Nanobody variants against a mycobacterial DUF732 domain-containing protein

Target, a DUF732 domain-containing protein from Mycobacterium: MRRVRHVHMRLGGAAVAAALYAVASAGTASAGYPGVPEWYSQAQEHLANTANFMQAAVNAIEANDINALRSACSAVHDEQTIGLQAHLPTPDPALTAALQSEINDFHTATHLCMSLGPNSTPEDLERADAFVHQAIEDLRLVNDILVADLS

Starting binder, a nanobody of 122 residues: ELQLVESGGGLVQAGGSLTVSCAASGRTFKYIGMAWSRQAPGKERELVAGIGSGGNTEYADTVKGRFTISRDNAKNTLYLQMNSLKPEDTAMYYCAAAHVGPLLDLSIYSYWGQGTQVTVSG

Here is the predicted structure of the unmutated complex.
Amino acid sequence: MRRVRHVHMRLGGAAVAAALYAVASAGTASAGYPGVPEWYSQAQEHLANTANFMQAAVNAIEANDINALRSACSAVHDEQTIGLQAHLPTPDPALTAALQSEINDFHTATHLCMSLGPNSTPEDLERADAFVHQAIEDLRLVNDILVADLS
Amino acid sequence: ELQLVESGGGLVQAGGSLTVSCAASGRTFKYIGMAWSRQAPGKERELVAGIGSGGNTEYADTVKGRFTISRDNAKNTLYLQMNSLKPEDTAMYYCAAAHVGPLLDLSIYSYWGQGTQVTVSG
Repeated sequence: MRRVRHVHMRLGGAAVAAALYAVASAGTASAGYPGVPEWYSQAQEHLANTANFMQAAVNAIEANDINALRSACSAVHDEQTIGLQAHLPTPDPALTAALQSEINDFHTATHLCMSLGPNSTPEDLERADAFVHQAIEDLRLVNDILVADLS
Repeated sequence: ELQLVESGGGLVQAGGSLTVSCAASGRTFKYIGMAWSRQAPGKERELVAGIGSGGNTEYADTVKGRFTISRDNAKNTLYLQMNSLKPEDTAMYYCAAAHVGPLLDLSIYSYWGQGTQVTVSG
């Protein structure tokens, strides 16, 4: 069950910064996105809580603790589908779209996670893992947009 | 814009201790996840330790029990206390930060410092 380790072989931080820098320098320096800093000040706790509860889920998997895993997934579900959802739309339509996509992916992933139990099949675990991978890719996009919008 | 500046690197003998620091400016430090990574000559960059906004920590197996990550939100500073240093710990150490994501996923970190060199002789 070591296949829940996610993609960490993407470009290093310097390469990610260079890619964002290239977009920002495609003609003029970016000054950020009006209204997004204020939006972020109100929404950032939900993003932080999501990350903390995702880590709790990883810890529960390492401990083989299904009850802690379901609890962590329920917390991610609520931070995403109730907490963060309540702050959409953002001033930036691209950020809104990226956030809505990751919220939808986490909604699916957390329901699959919360339904896991002793009767779960390998196929059930593979489906849950696939949605977690997709949600992480969506989070990476959200982070990249936020870097640009908060610059 | 979030800016990260590392300091505290240097030369230390095997078995010794060293603390590196990362000063963050330009954003509210409290809500961001942070990490230390390192890159030795000829090797790929690897995450060493991460710390979430809530204070939870995670460590690479190669440093567990020897390294301690901590953060001081009042000073906007991230720390890595390195004990029982080995020649294999010789690397450029980089501070990283992200708005979202798991602690030990290198791809999620979008803010990076310039690094501080740690050299372990012995």

The site lies mainly on two helical stretches of the target. On one, binder Tyr31 in CDR1 rests against target Gln44, Glu45 and Ala48, while CDR2 meets target Asn52 and Gln55. CDR3 spans both stretches, reaching target Tyr40 and Leu47 on the first and Ile136, Leu139, Arg140, Asn143 and Leu146 on the second. All edits are to the binder, and numbering runs sequentially along each chain instead of following an antibody scheme. Every structure and binding effect described here is computed, not measured.

Changing Glu58 to Asn in CDR2 ranks better than the start, and the edit is kept. Glu58 hydrogen-bonds to target Gln55 but sits near the negative charge of target Glu62. Neutral Asn58 simply packs against Gln55, so relief of repulsion may outweigh the lost bond, although the pose also shifts.

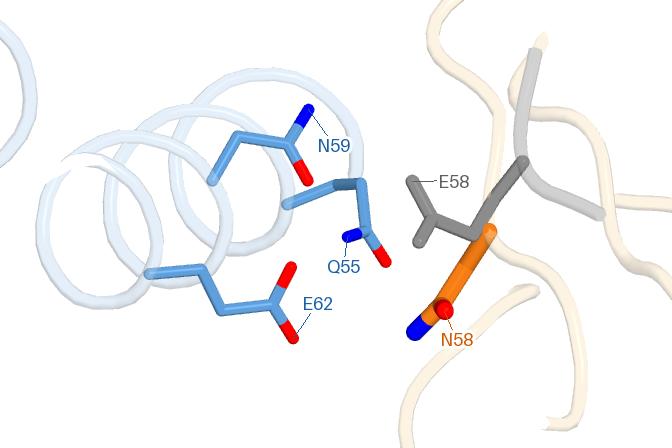
Glu58 to Asn, with the old side chain in gray, the new one in orange and target Gln55, Asn59 and Glu62 in blue. The close-ups each come from a single predicted structure, whose polar contacts are dashed; only those that persist from model to model count as bonds in the text.

Gly101 to Asn in CDR3 is expected to reduce affinity, so glycine stays. Both residues only graze target Ala51, but neighboring binder Val100 loses its packing against target Asn143. The loop may depend on glycine's small size or backbone freedom.

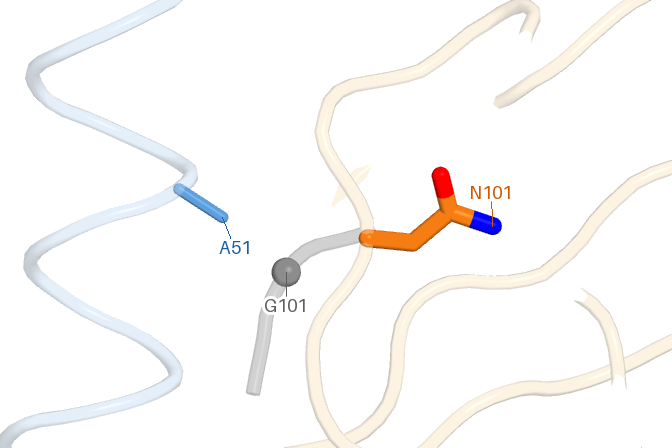
Gly101 to Asn, beside target Ala51.

Asn56 to Thr together with Ile108 to Phe is predicted to boost binding, giving a new best design so far. In CDR2, Thr56 still lies against target Gln55 but gives up a hydrogen bond to the backbone of target Asn52. In CDR3, Ile108 packs only against target Arg140, whereas Phe108 also covers Ile136, Leu139 and Asn143. The broader nonpolar contact is a plausible source of the gain, but the pose shifts and neither edit is tested alone.

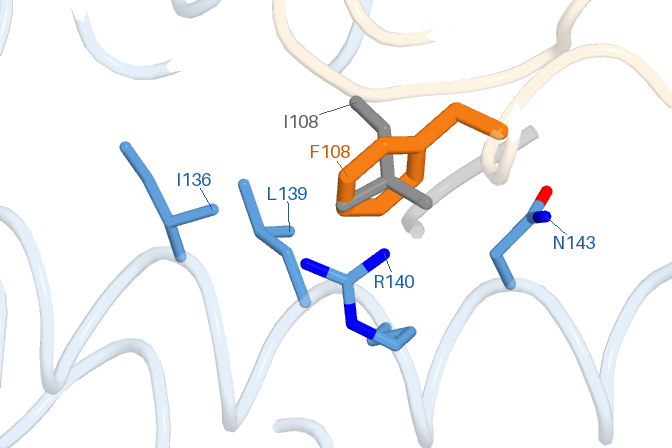
Ile108 to Phe, with target Ile136, Leu139, Arg140 and Asn143.

A variant combining Gly101 to Phe with Phe108 to Glu ranks far worse and is dropped. It cannot be placed reliably on the target, so its contacts are unknown. Added bulk at position 101 and a charge facing target Ile136 and Leu139 could each be responsible.

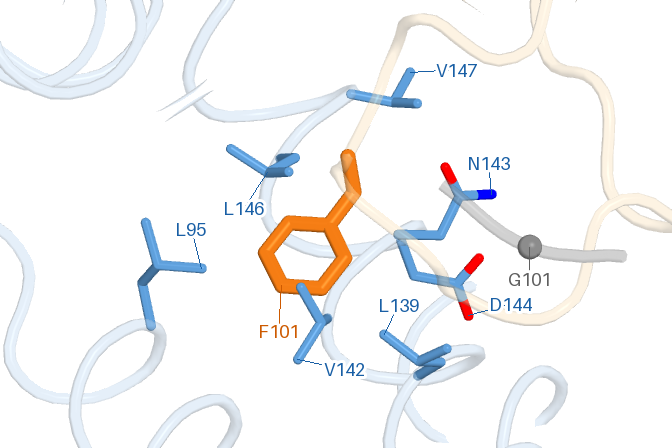
Gly101 to Phe, with the variant laid onto the earlier pose, near target residues including Leu139, Val142, Asn143 and Leu146.

Pairing Ser107 to Gly with Phe108 to Gln is expected to reduce affinity greatly, and neither edit is kept. Gly107 loses the serine's hydrogen bond to target Arg140. Gln108 hydrogen-bonds to the target backbone at Ile136 and Arg140 but lacks the ring's packing against Ile136, Leu139 and Asn143. The new polar contacts apparently cannot offset these combined losses.

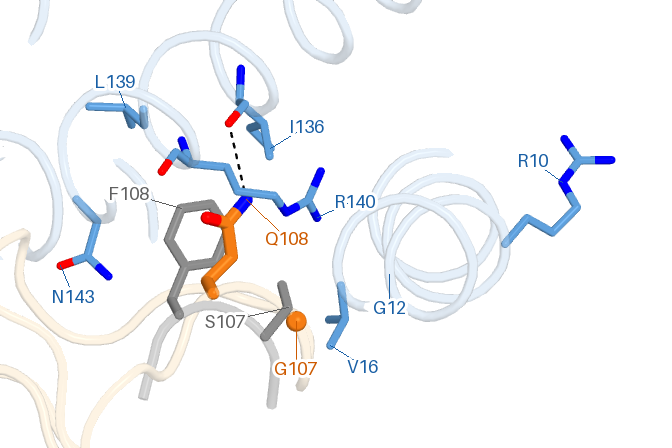
Ser107 to Gly and Phe108 to Gln, with target residues including Ile136, Leu139, Arg140 and Asn143.

With Gly52 to Val and Thr56 back to Asn, the design ranks better, and both CDR2 edits carry forward. Binder Gly52 hardly reaches target Asn52, while valine packs against both that residue and Ala51. Binder Asn56 hydrogen-bonds to the backbone and side chain of target Asn52, as binder Ser53 loses its own bond there. Filling a small gap, rearranging the hydrogen bonds or both may account for the gain.

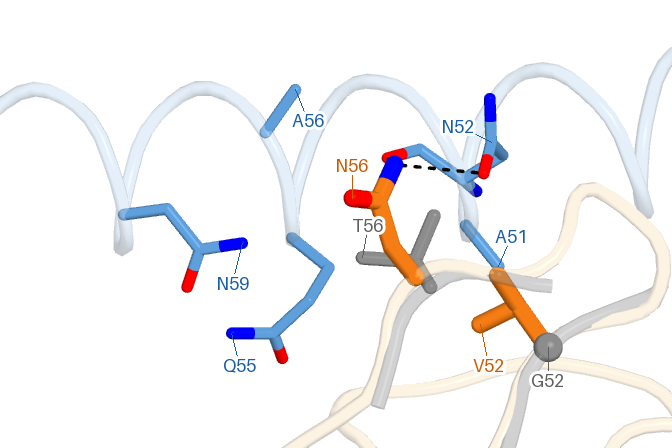
Gly52 to Val and Thr56 to Asn, with target Ala51, Asn52, Gln55, Ala56 and Asn59.

Leu103 to Gln in CDR3 is predicted to diminish binding, and leucine is retained. Leu103 rests against target Gln55, whereas glutamine finds no lasting contact and the pose moves. Although Gln55 is polar, it seems to serve here as a packing surface for a nonpolar side chain.

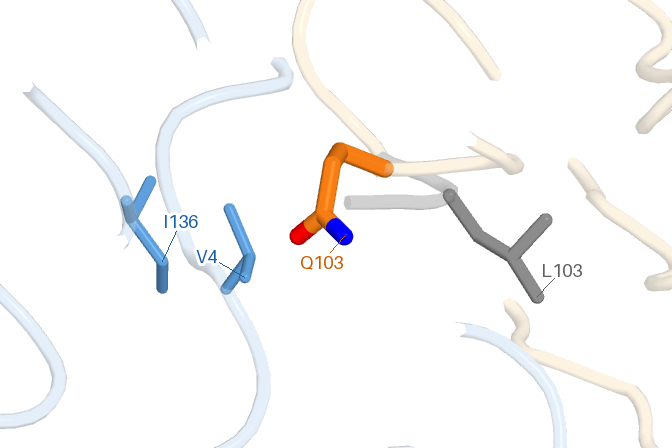
Leu103 to Gln, with the old binder laid onto the new pose and target Val4 and Ile136 drawn.

Making Gly101 to Lys and Pro102 to Ala at once ranks far worse than the best design so far. Before the edits, Gly101 lies just within reach of target Ala51 and Leu139, and Pro102 packs against target Ile136. Afterward, no dependable pose emerges. A long charged side chain may fit these nonpolar surroundings poorly, and losing proline may loosen the loop.

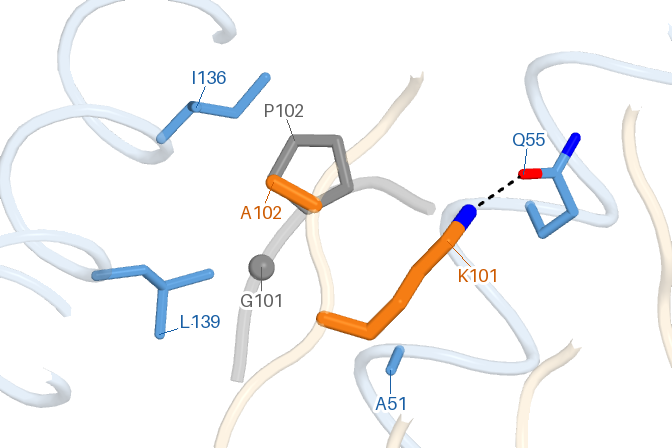
Gly101 to Lys and Pro102 to Ala, with target Ala51, Gln55, Ile136 and Leu139.

On its own, Phe108 to Ser is predicted to diminish binding sharply, so phenylalanine stays. The variant has no convincing placement on the target. Serine is probably too small and polar to replace a ring spanning target Ile136, Leu139, Arg140 and Asn143. This single edit shows that the modelled interface depends heavily on position 108.

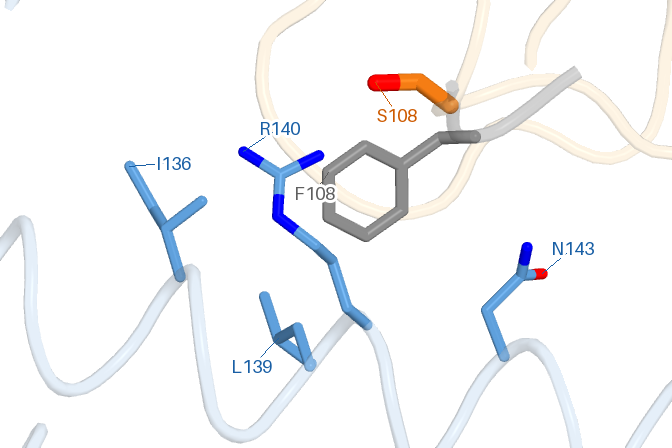
Phe108 to Ser, with the variant laid onto the earlier pose beside target Ile136, Leu139, Arg140 and Asn143.

Gly101 to Phe combined with Phe108 to Trp ranks far worse and is set aside. Phe101 reaches target Met54 and Leu139, and Trp108 keeps most of the former ring's contacts. However, the pose shifts: binder His99 trades its side-chain hydrogen bond to target Tyr40 for backbone bonds, binder Pro102 leaves target Ile136, and binder Tyr31 leaves target Ala48. One or both larger rings may be displacing the rest of the interface.

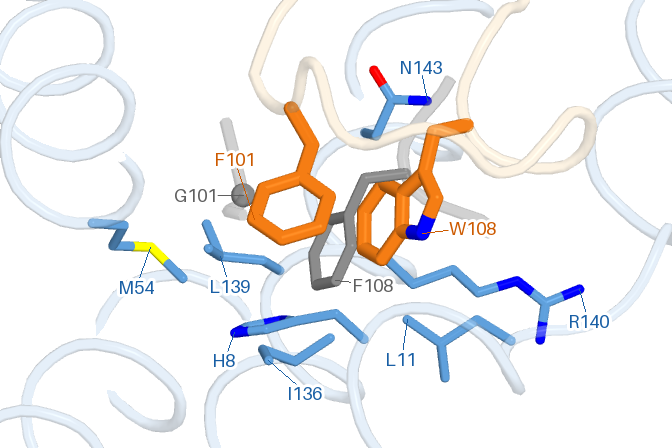
Gly101 to Phe and Phe108 to Trp, with target residues including Met54, Ile136, Leu139, Arg140 and Asn143.

Arg27 to Gly with Phe108 to Tyr leaves predicted binding about the same, and the best design so far stands. Position 27 in CDR1 has no consistent target contact in either form. Tyr108 keeps packing against target Ile136, Leu139 and Arg140, and adds hydrogen bonds to Arg140 and the Ile136 backbone. A similar ring thus appears tolerated, with no evident net benefit from the extra bonds in this pairing.

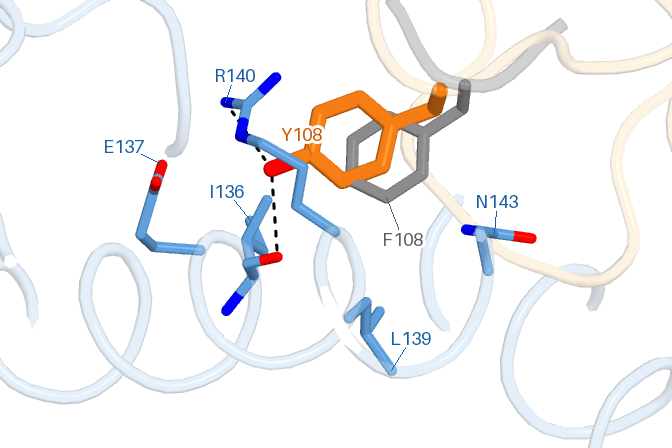
Phe108 to Tyr, with target Ile136, Glu137, Leu139, Arg140 and Asn143.

Together, Asn56 to Arg and Leu103 to Gln are expected to reduce affinity greatly, and both are discarded. Arg56 adds packing against target Ala56 but loses the hydrogen bond to the backbone of target Asn52, while Gln103 only brushes target Gln55. The drop exceeds that for Gln103 alone, suggesting that arginine adds a cost in this combination.

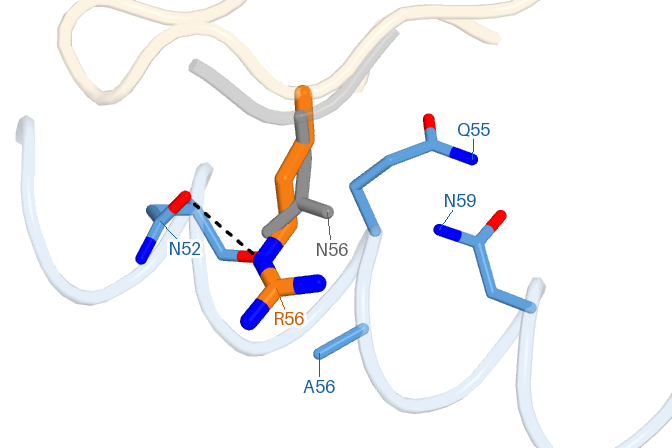
Asn56 to Arg, with target Asn52, Gln55, Ala56 and Asn59.

The variant carrying Val100 to Gln and Pro102 to Lys ranks far worse and is not kept. Val100 had packed against target Leu47, Leu139 and Asn143, and Pro102 against target Ile136. Polar and charged replacements probably suit this largely hydrophobic patch badly, though the pose is too uncertain to show new contacts.

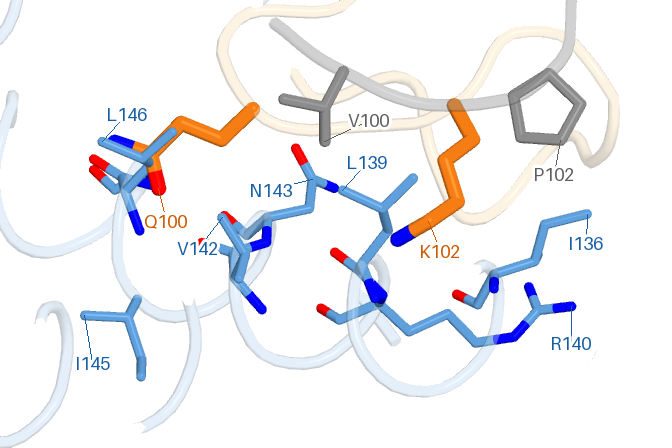
Val100 to Gln and Pro102 to Lys, with the variant laid onto the earlier pose near target residues including Ile136, Leu139, Arg140 and Asn143.

Gly54 to Leu plus Leu103 to Ile ranks about level with the best design so far, which is retained. Where glycine scarcely meets target Asn52, Leu54 packs against it and forms a backbone hydrogen bond. Ile103 preserves the contact with target Gln55, consistent with either branched nonpolar residue serving there.

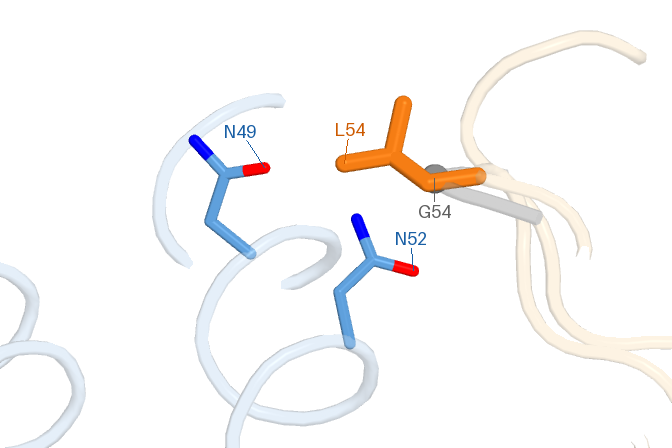
Gly54 to Leu, beside target Asn49 and Asn52.

Ile32 to Val in CDR1 is expected to enhance affinity and is carried forward. Both side chains make only glancing contact with target Tyr40, so direct contacts do not explain the gain. Elsewhere, hydrogen bonding to target Asn52 passes from binder Asn56 to Ser53 and Gly54, which may reflect an indirect effect on CDR2.

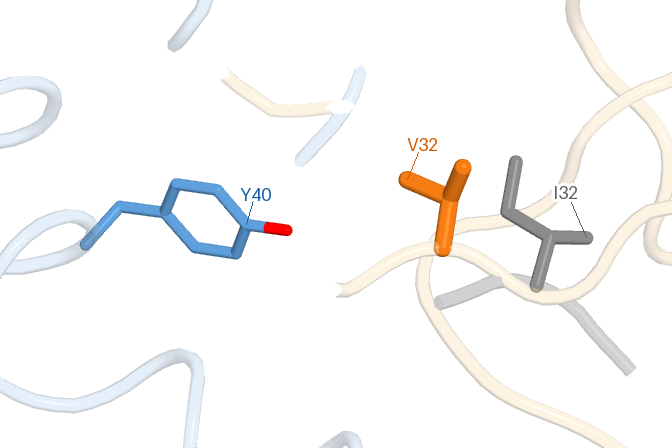
Ile32 to Val, beside target Tyr40.

Changing Ser110 to Asp in CDR3 is predicted to diminish binding severely, so serine remains. Both residues hydrogen-bond to target Asn143 and pack against target Val147, leaving the loss unexplained by local contacts. The bonds to target Asn52 also revert from binder Ser53 and Gly54 to Asn56. One possibility is that a negative charge is unfavorable beside Val147 and target Asp144, which Ser110 contacts in the starting design.

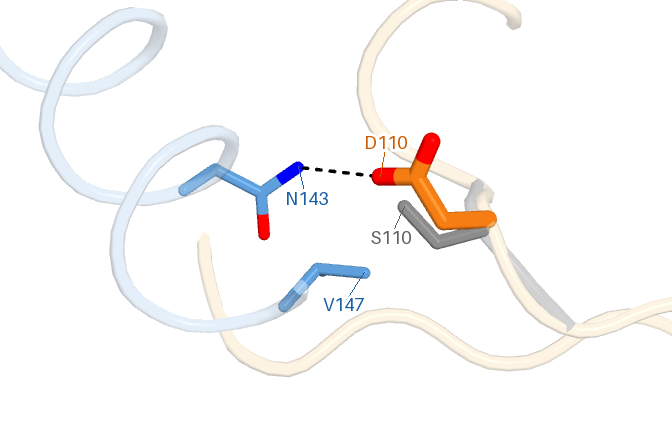
Ser110 to Asp, with target Asn143 and Val147.

The best design overall: ELQLVESGGGLVQAGGSLTVSCAASGRTFKYVGMAWSRQAPGKERELVAGIVSGGNTNYADTVKGRFTISRDNAKNTLYLQMNSLKPEDTAMYYCAAAHVGPLLDLSFYSYWGQGTQVTVSG

It differs from the start by Ile32 to Val, Gly52 to Val, Glu58 to Asn and Ile108 to Phe. It ranks far better than the starting nanobody, and its interface is predicted with confidence.

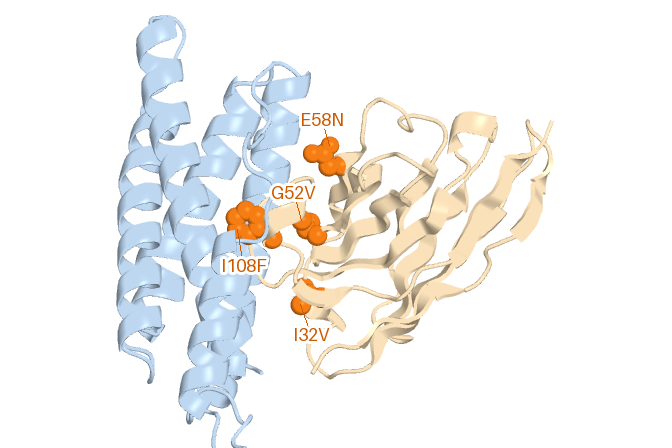
The whole final complex, with the target in pale blue, the binder in pale orange and side chains that differ from the start as orange spheres.

Against this target, the predictions favor a CDR3 that covers the hydrophobic surface formed by target Leu47, Ile136 and Leu139. That means compact nonpolar residues at binder positions 100 and 102, here valine and proline, with glycine between them, and phenylalanine or possibly tyrosine at 108. Polar contacts surround this core: binder His99 hydrogen-bonds to target Tyr40, binder Asp105 and Ser107 engage target Arg140, and the uncharged binder Ser110 bonds to target Asn143.

Around target Ala51, Asn52 and Gln55, the favored binder has valine at 52, hydrogen-bonding groups among positions 53 to 56, neutral asparagine at 58 and a branched nonpolar side chain at 103. Valine is also preferred to isoleucine at binder position 32, for unclear reasons. The predictions argue against acidic residues at binder positions 58 and 110, glutamine at 103, nonaromatic polar residues at 108 and larger replacements for Gly101. From paired edits only, they also disfavor arginine at 56 and polar or charged side chains at 100 and 102.